# Mutating an antibody Fv against a RidA family protein

The target was a RidA family protein from Pseudomonadota: MTIERIRVKTRSSPVLRHNDTVYLTGQIGEGATVTEQTKSCLARIDALLAEVGTDKRHLLQATIWLADMGDYDAVNEVWDAWVPEGCAPVRSCGEVSVLDPNSRVEIIIIAAMPAA

The starting Fv, numbered sequentially along each chain, was: VH: DVQLQESGPSLVKPSQTLSLTCSVTGDSVSRKYWSWIRKFPGNRLEYMGYVDPRGTTYYNPSLKSRISITRDTSKNQYYLDLNSVTTEDTATYYCANLQLDYWGQGTLVTVSA VL: DIVLTQSPATLSVTPGNSVSLSCRASQSVINWLHWYQQKSHESPRLLIKFASRLESGIPSRFSGSGSGTDFTLSINSVETEDFGMYFCQQRWKLPYTFGGGTKLEIK

Predicted starting complex, target first:
Amino acid sequence: MTIERIRVKTRSSPVLRHNDTVYLTGQIGEGATVTEQTKSCLARIDALLAEVGTDKRHLLQATIWLADMGDYDAVNEVWDAWVPEGCAPVRSCGEVSVLDPNSRVEIIIIAAMPAA
Amino acid sequence: DVQLQESGPSLVKPSQTLSLTCSVTGDSVSRKYWSWIRKFPGNRLEYMGYVDPRGTTYYNPSLKSRISITRDTSKNQYYLDLNSVTTEDTATYYCANLQLDYWGQGTLVTVSA
Amino acid sequence: DIVLTQSPATLSVTPGNSVSLSCRASQSVINWLHWYQQKSHESPRLLIKFASRLESGIPSRFSGSGSGTDFTLSINSVETEDFGMYFCQQRWKLPYTFGGGTKLEIK
Repeated sequence: MTIERIRVKTRSSPVLRHNDTVYLTGQIGEGATVTEQTKSCLARIDALLAEVGTDKRHLLQATIWLADMGDYDAVNEVWDAWVPEGCAPVRSCGEVSVLDPNSRVEIIIIAAMPAA
Repeated sequence: DVQLQESGPSLVKPSQTLSLTCSVTGDSVSRKYWSWIRKFPGNRLEYMGYVDPRGTTYYNPSLKSRISITRDTSKNQYYLDLNSVTTEDTATYYCANLQLDYWGQGTLVTVSA
Repeated sequence: DIVLTQSPATLSVTPGNSVSLSCRASQSVINWLHWYQQKSHESPRLLIKFASRLESGIPSRFSGSGSGTDFTLSINSVETEDFGMYFCQQRWKLPYTFGGGTKLEIK
């Protein structure tokens, strides 16, 4: 059993690898609009996955938290453009209270390492 | 299916406010993102801005504070107001959804003395 | 703003021949590049979304390719109804922008 924690903080680990599975803490993005925030958020996810040697072709699970379901279509447009064909993870999307007062979206990713 | 139709005056004098209406059928103005686009003579297209489900707006910085996009959800309509127009605002104006896959037919507005 | 440069400005073609239209972005738009057709007195019609995804109801003779900054719209065996203006459009960064257009006309 091997657990590798990247940039461990007091309350959480931003990135955690357990064997061939990678867990990301919830990611938010920057931008004046939910579309910009989602693009920023997914870019941060791309960077974190690349840092540990995997990518969005290896997604297992995604949880999407929205501040307001009125943003569902706009977030989905960005998500659908980002997910590689045939590589969609299991996904849940729902409305929650977002802790950052300016955030409209938060995305939580579990991914696999690529096969050797 | 979603349908959009622009209406408003075809002629506006300089320094006045250009006001247009988009009537939407087949979807809800209050629950989606809705856009305004214009096409100048010479085939240049400009994205003007949108209004979102909360009534919050985005405006192209090129229009500064001259632009206003509002809605009347009881009529399922949204509106464009462009203040202090000049002849350079002569264009065909379109309403569309956020994804720009549903467009109105367009309305030509000429700004002339 | 992201500038989209389309070339050529005008393309004359005999029906039955194939053509390619170019769109170049001043910075990467990833795959957020869309293609529209506009015929005289009509509104723009979406043909290709996200560089290469054919919109429902669009004939298969239309195809798109490219990513990042360089994109191509191809029309295999041009038909008479294909003549008109073609615009590329990016929705990667606000303000969203359009190319200057390519006029496809009969030779």

Every structure and binding outcome here came from computational prediction, and none was measured.

## Round 1

Following heavy-chain Y50H/R54N and light-chain F50L/R91E, predicted binding fell sharply, and the starting design remained the incumbent. The variant could not be placed reliably on the target.

In the incumbent, heavy-chain Y50 grazed target T33, while R54 formed a salt bridge with target D71 despite lying near the like-charged R104. Light-chain F50 rested on target E77 and A81, and light-chain R91 made a salt bridge with E77 and a backbone hydrogen bond with K39. Removing arginines from an acidic surface, and putting a glutamate opposite E77, plausibly hurt, though no mutation was tested alone.

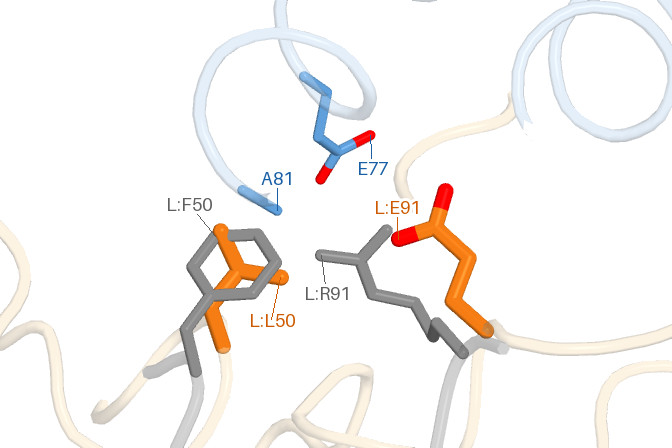
Light-chain R91E and F50L with target E77 and A81, showing old side chains in gray, new ones in orange and target residues in blue. Throughout, dashed lines are the polar contacts of just the one model drawn; only those that persist from model to model count as bonds in the text.

## Round 2

For light-chain W32Y, modelled binding deteriorated greatly relative to the incumbent. The CDR-L1 tryptophan had covered the helical target residues K39, E77, V78 and A81. Tyrosine's smaller ring may have covered too little with these particular neighbours, but no trustworthy complex emerged to check that idea.

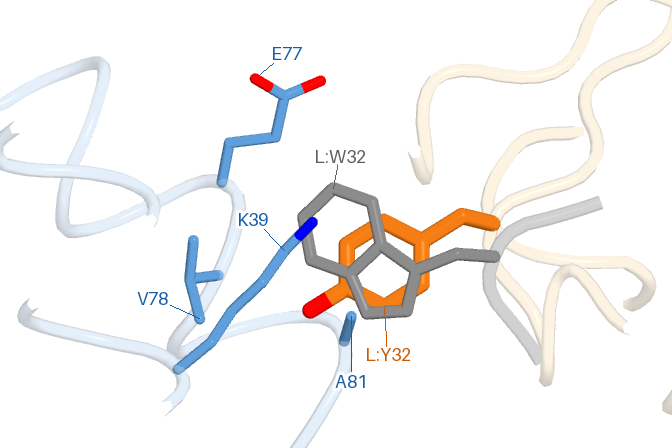
Light-chain W32Y with target K39, E77, V78 and A81.

## Round 3

The heavy-chain V29I variant was expected to bind more weakly than the incumbent. This CDR-H1 valine had no consistent contact with the target, and the variant's placement was uncertain, so contacts did not explain the loss.

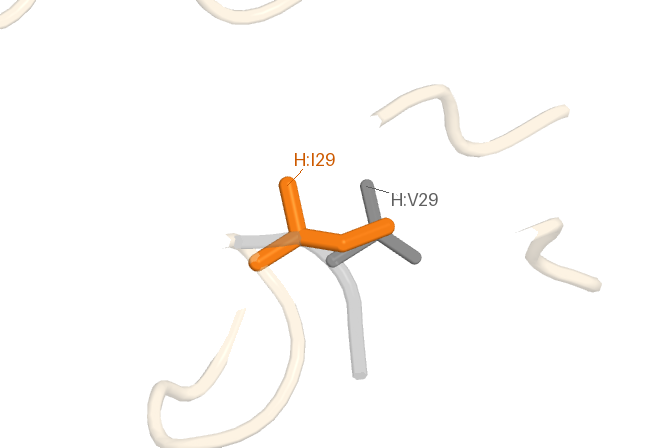
Heavy-chain V29I, with no target residue close enough to draw.

## Round 4

Following heavy-chain K32R/P53S and light-chain W32Y/F50L, predicted binding was greatly enhanced, and this variant became the incumbent.

Heavy-chain R32 kept the lysine's salt bridge with target D73. In CDR-H2, S53 lay against target G70 as proline had, and added a hydrogen bond to the loop residue D68. Light-chain Y32 retained target K39 and A81 but released E77 and V78, while L50 kept A81 and traded E77 for D80. Heavy-chain R54 also reached target D68, heavy-chain Q99 shifted from E77 to D73 and hydrogen-bonded to its backbone, and light-chain R91 lost its bond to K39.

No single mutation could take the credit. Since W32Y alone had fared so poorly, its effect probably depended on the residues around it.

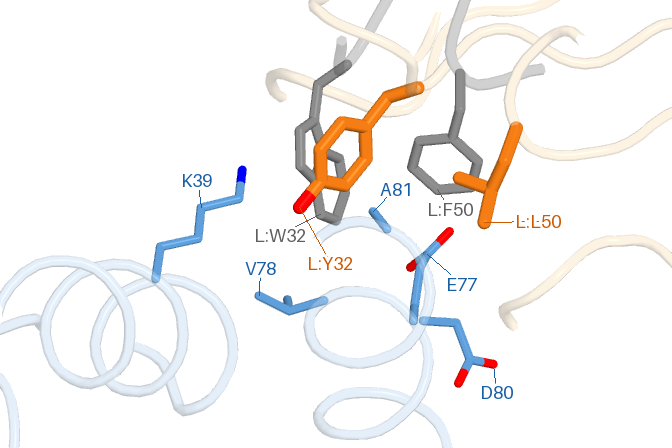
Light-chain W32Y and F50L with target K39, E77, V78, D80 and A81.

## Round 5

For heavy-chain Q99Y, computed binding deteriorated relative to the incumbent. In CDR-H3, the tyrosine preserved glutamine's packing and backbone hydrogen bond at target D73 and extended to E77. Heavy-chain L98 also met D73, but heavy-chain S53 lost its hydrogen bond to target D68. In this background, accommodating the ring may have cost more than its extra packing returned.

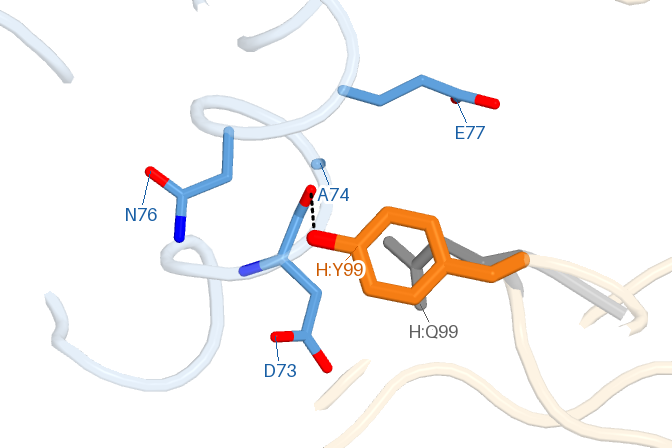
Heavy-chain Q99Y with target D73, A74, N76 and E77.

## Round 6

The heavy-chain D101G variant was expected to bind less well than the incumbent. Neither residue engaged the target steadily, yet heavy-chain L98 lost its packing on target A74, and Q99 its hydrogen bond to the D73 backbone. Glycine may have loosened CDR-H3, an indirect effect on the residues that did touch.

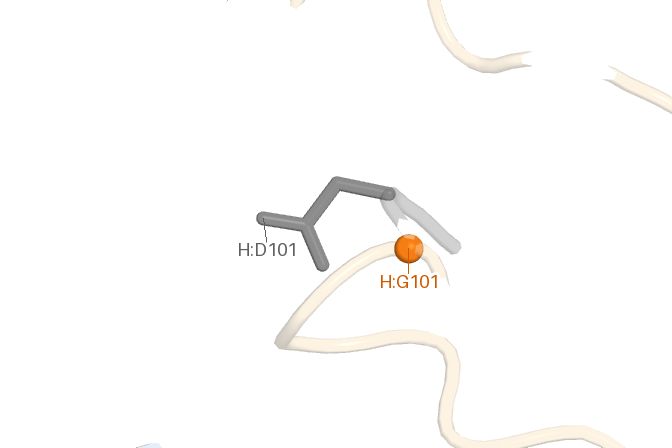
Heavy-chain D101G, with no target residue near enough to appear.

## Round 7

Following heavy-chain R31F/Y50H and light-chain L50V, predicted binding was reduced. Heavy-chain F31 only brushed target G70, like the arginine before it, and H50 lost tyrosine's faint touch on T33. The shorter light-chain V50 held target A81 but no longer reached D80.

Heavy-chain S53 switched its hydrogen bond from target D68 to D71, heavy-chain Q99 bonded to E77, and light-chain R53 formed a salt bridge with D80. Meanwhile heavy-chain D52 lost a salt bridge with target R104, and L98 left A74. The new polar contacts apparently did not offset the losses.

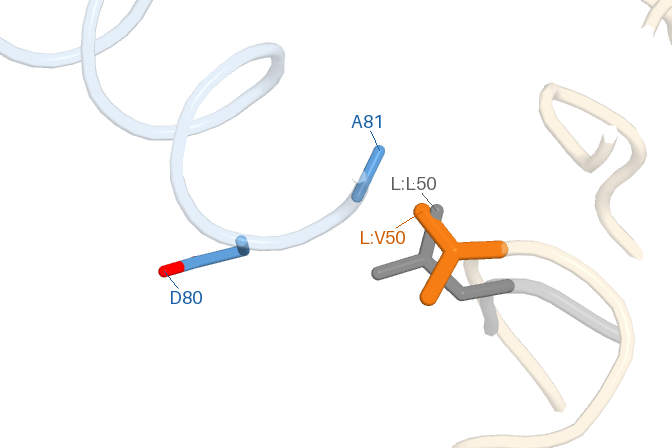
Light-chain L50V with target D80 and A81.

## Round 8

For heavy-chain L98T, modelled binding improved, and the mutation was carried forward. Leucine had packed on target A74, whereas threonine made no lasting contact, and heavy-chain Q99 lost its hydrogen bond to the D73 backbone. The contacts did not account for the gain, although a smaller, more polar residue may have suited CDR-H3 itself.

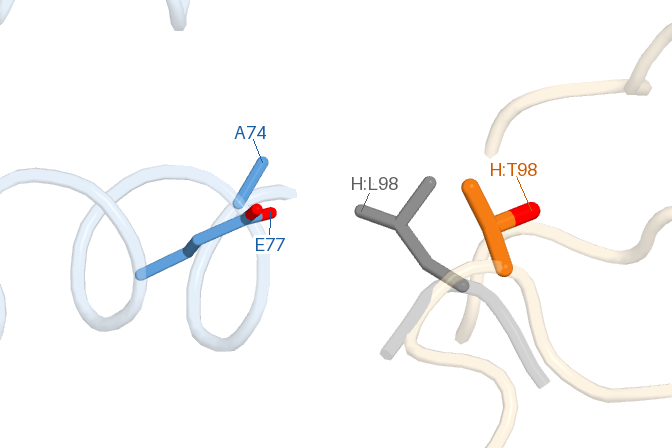
Heavy-chain L98T with target A74 and E77.

## Round 9

The variant with heavy-chain Y33H/Q99N and light-chain S52H/R91H was expected to bind far more weakly than the incumbent, and it yielded no dependable complex. Heavy-chain Y33 had hydrogen-bonded to target D71 and packed on D71 and A74, and Q99 had rested on D73. Light-chain S52 had only skimmed target E85, but R91 had supplied the salt bridge with E77. Histidine is shorter than tyrosine or arginine and mostly uncharged, so it probably replaced neither well, though the blame could not be apportioned.

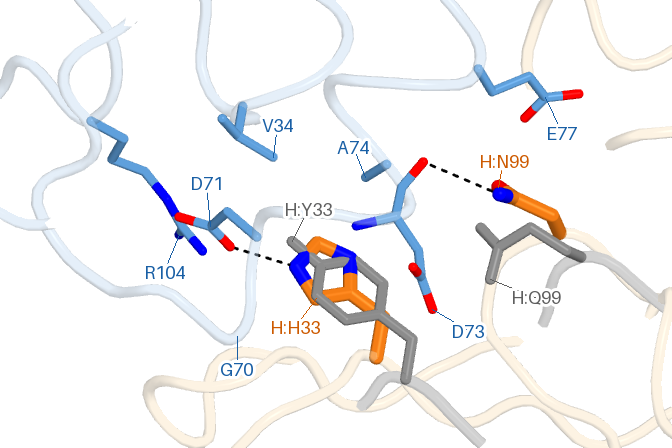
Heavy-chain Y33H and Q99N with target V34, G70, D71, D73, A74, E77 and R104.

## Round 10

Following heavy-chain Q99Y/D101G and light-chain E55F, predicted binding was essentially unaltered, and the incumbent stayed. Heavy-chain Y99 spread across target D73, A74 and E77, where glutamine had covered only D73. Heavy-chain L100 gained packing on D73, and light-chain R91 on E77. Heavy-chain 101 and light-chain 55 made no stable target contact before or after.

Both heavy-chain mutations had been predicted to weaken binding singly. L98T or E55F may have compensated, or the pair may have behaved differently together.

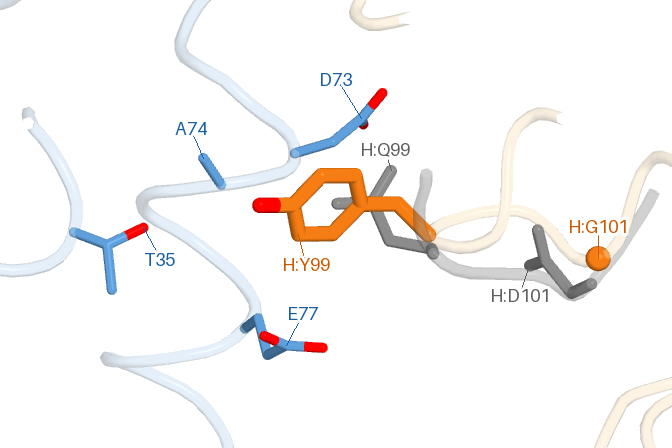
Heavy-chain Q99Y and D101G with target T35, D73, A74 and E77.

## Round 11

For heavy-chain Q99L, computed binding deteriorated relative to the incumbent. Leucine kept the packing on target D73 and added E77, against which light-chain R91 now packed too. A wholly nonpolar side chain may have been a poor cover for these carboxylates, since glutamine and tyrosine both offer a polar tip.

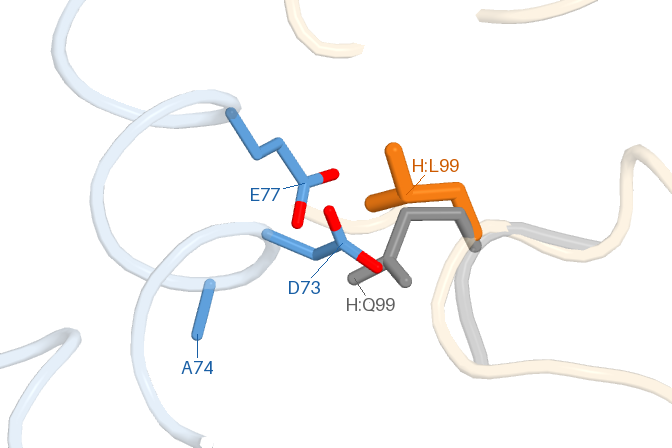
Heavy-chain Q99L with target D73, A74 and E77.

## Round 12

The variant with heavy-chain S53F/Q99Y and light-chain L94E was expected to bind more strongly, and it became the incumbent. Heavy-chain F53 gave up serine's hydrogen bond to target D68 but lay across D68, G70 and D71. Glycine has no side chain, so G70 plausibly left room for a flat ring.

Heavy-chain Y99 again spanned target D73, A74 and E77, accompanied by heavy-chain L100 on D73 and light-chain R91 on E77. Heavy-chain Y33 gained a hydrogen bond to target R104. Light-chain 94, in CDR-L3, had no steady contact as either residue. Broader aromatic packing was a reasonable explanation, but the gain belonged to the whole set.

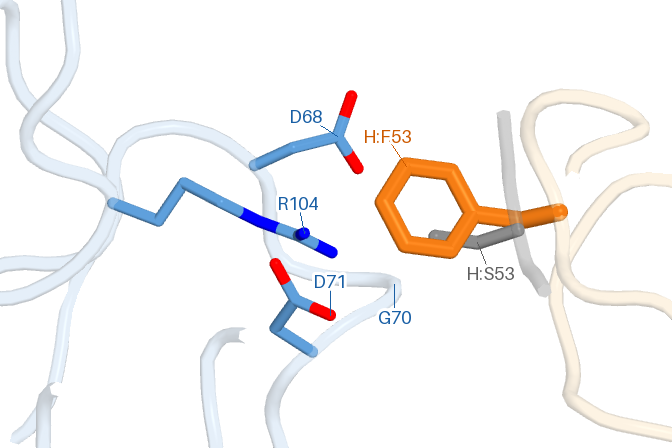
Heavy-chain S53F with target D68, G70, D71 and R104.

## Round 13

Following heavy-chain F53L/Y99N and light-chain R53G, predicted binding dropped steeply, and no reliable binding mode was found. The mutations removed the rings covering target D68/G70/D71 and D73/A74/E77, along with the CDR-L2 arginine that had hydrogen-bonded to the backbone of target D80 and V83. Weakening such separate parts of the interface at once was probably too much.

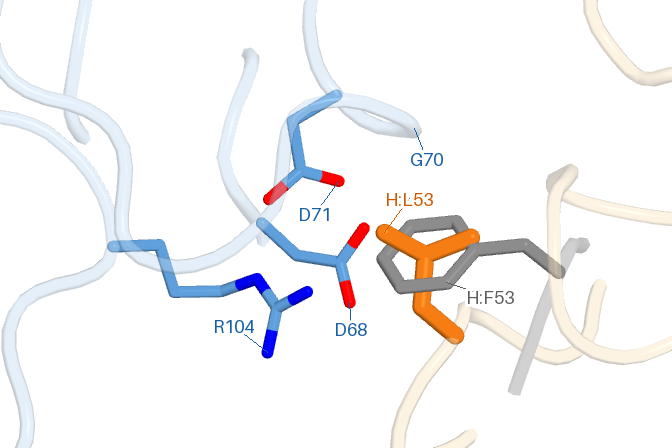
Heavy-chain F53L with target D68, G70, D71 and R104.

## Round 14

For heavy-chain R31N/F53D and light-chain N31I, modelled binding deteriorated severely, again without a credible complex. Heavy-chain R31 had scarcely met target G70, but F53D replaced a ring with a negative charge where target D68 and D71 could repel it. Light-chain N31 had packed on target A81 and hydrogen-bonded to its backbone, which an isoleucine side chain cannot do. Either change could have contributed.

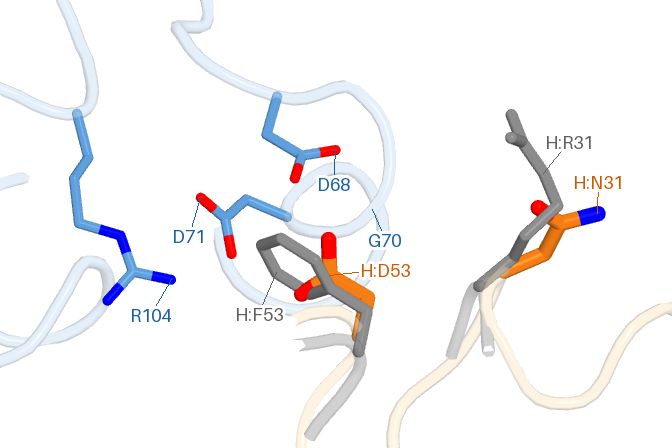
Heavy-chain F53D and R31N with target D68, G70, D71 and R104.

## Round 15

The heavy-chain F53L variant was expected to bind more weakly than the incumbent. Leucine still touched target D68, G70 and D71, but heavy-chain Y33 lost its hydrogen bond to R104, which instead formed a salt bridge with heavy-chain D52 and packed against R54. At target E77, packing by light-chain Y32 replaced that by R91. This lone mutation suggested that the flat ring fitted the patch, and arranged its neighbours, better than a branched side chain did.

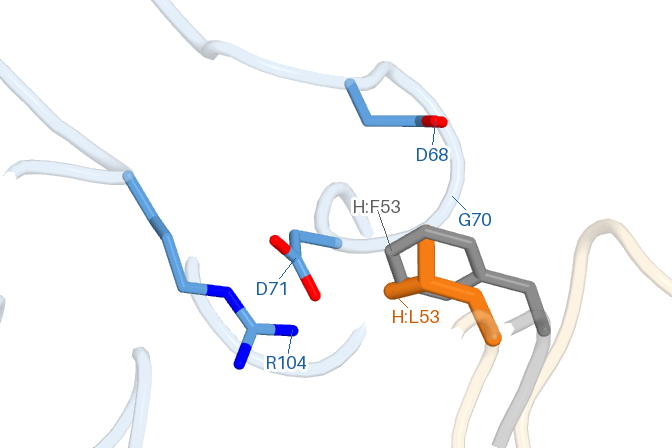
Heavy-chain F53L with target D68, G70, D71 and R104.

## Round 16

Following heavy-chain Y33H, predicted binding was greatly reduced. The CDR-H1 tyrosine had hydrogen-bonded to target D71 and R104 while packing on A74, whereas histidine only grazed G70, D71 and A74. Tyrosine's hydroxyl can both donate and accept hydrogen bonds, which suits an acid and an arginine together, and the shorter histidine presumably could not reach them properly.

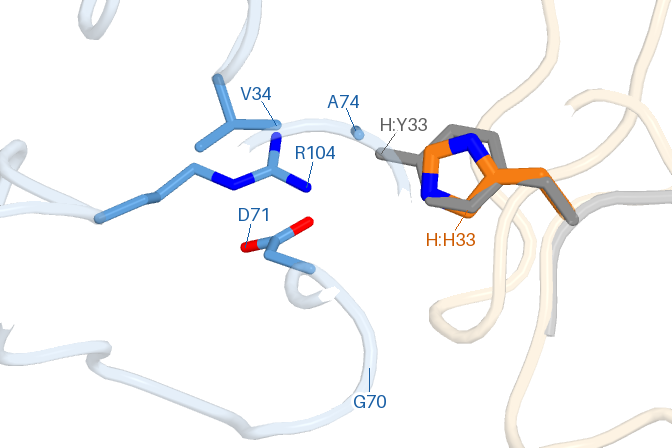
Heavy-chain Y33H with target V34, G70, D71, A74 and R104.

## Round 17

For heavy-chain R32K/F53S/Y99N and light-chain L50F, computed binding deteriorated markedly relative to the incumbent. Heavy-chain K32 kept the salt bridge with target D73, and S53 hydrogen-bonded to D68 and packed on G70 but left D71. Heavy-chain N99 hardly reached target D73 or E77, while light-chain F50 added E77 to the packing on D80 and A81.

Heavy-chain D52 and R54 gained salt bridges with target R104 and D68, respectively, and R54 packed on R104. However, heavy-chain Y33 lost its bond to R104, and L100 left D73. The extra salt bridges apparently could not replace the lost packing.

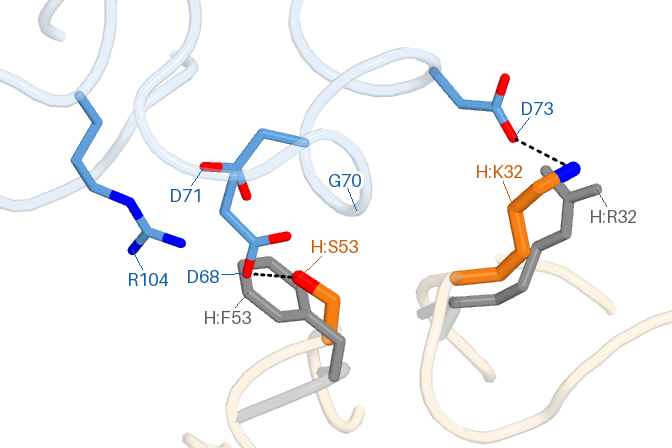
Heavy-chain F53S and R32K with target D68, G70, D71, D73 and R104.

## The best design and what the target wants

The round 12 design was best overall, with a confidently modelled interface and far stronger predicted binding than the start. It carried heavy-chain K32R/P53F/L98T/Q99Y and light-chain W32Y/F50L/L94E.

Its sequence was: VH: DVQLQESGPSLVKPSQTLSLTCSVTGDSVSRRYWSWIRKFPGNRLEYMGYVDFRGTTYYNPSLKSRISITRDTSKNQYYLDLNSVTTEDTATYYCANTYLDYWGQGTLVTVSA VL: DIVLTQSPATLSVTPGNSVSLSCRASQSVINYLHWYQQKSHESPRLLIKLASRLESGIPSRFSGSGSGTDFTLSINSVETEDFGMYFCQQRWKEPYTFGGGTKLEIK

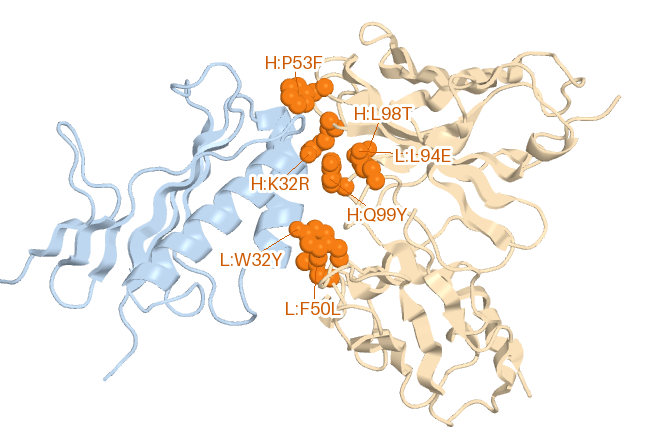
The whole final complex, with the target in pale blue, the binder in pale orange and side chains that differ from the start as orange spheres.

The predictions favored covering the target's acidic, largely helical surface with rings and placing positive charges beside its carboxylates. The clearest evidence was on the heavy chain: tyrosine at 33 to link target D71 and R104, phenylalanine over leucine at 53 above G70, and threonine over leucine at 98. Heavy-chain Y99 covered target D73, A74 and E77, but was favored only in combination.

Heavy-chain R32 and light-chain R91 supplied salt bridges to target D73 and E77. Light-chain N31 and R53 provided hydrogen bonds to the target backbone around D80, A81 and V83, while light-chain Y32, L50 and W92 packed across K39, D80 and A81. These preferences were less certain, because none was shown to help on its own.

The predictions disfavored histidine at heavy-chain 33, leucine at heavy-chain 99, and combinations that put asparagine at heavy-chain 99 or an acid at heavy-chain 53 or light-chain 91. They also argued against treating non-contacting positions such as heavy-chain 29 and 101 as free to change, or judging a mutation by added contacts without regard to its neighbours.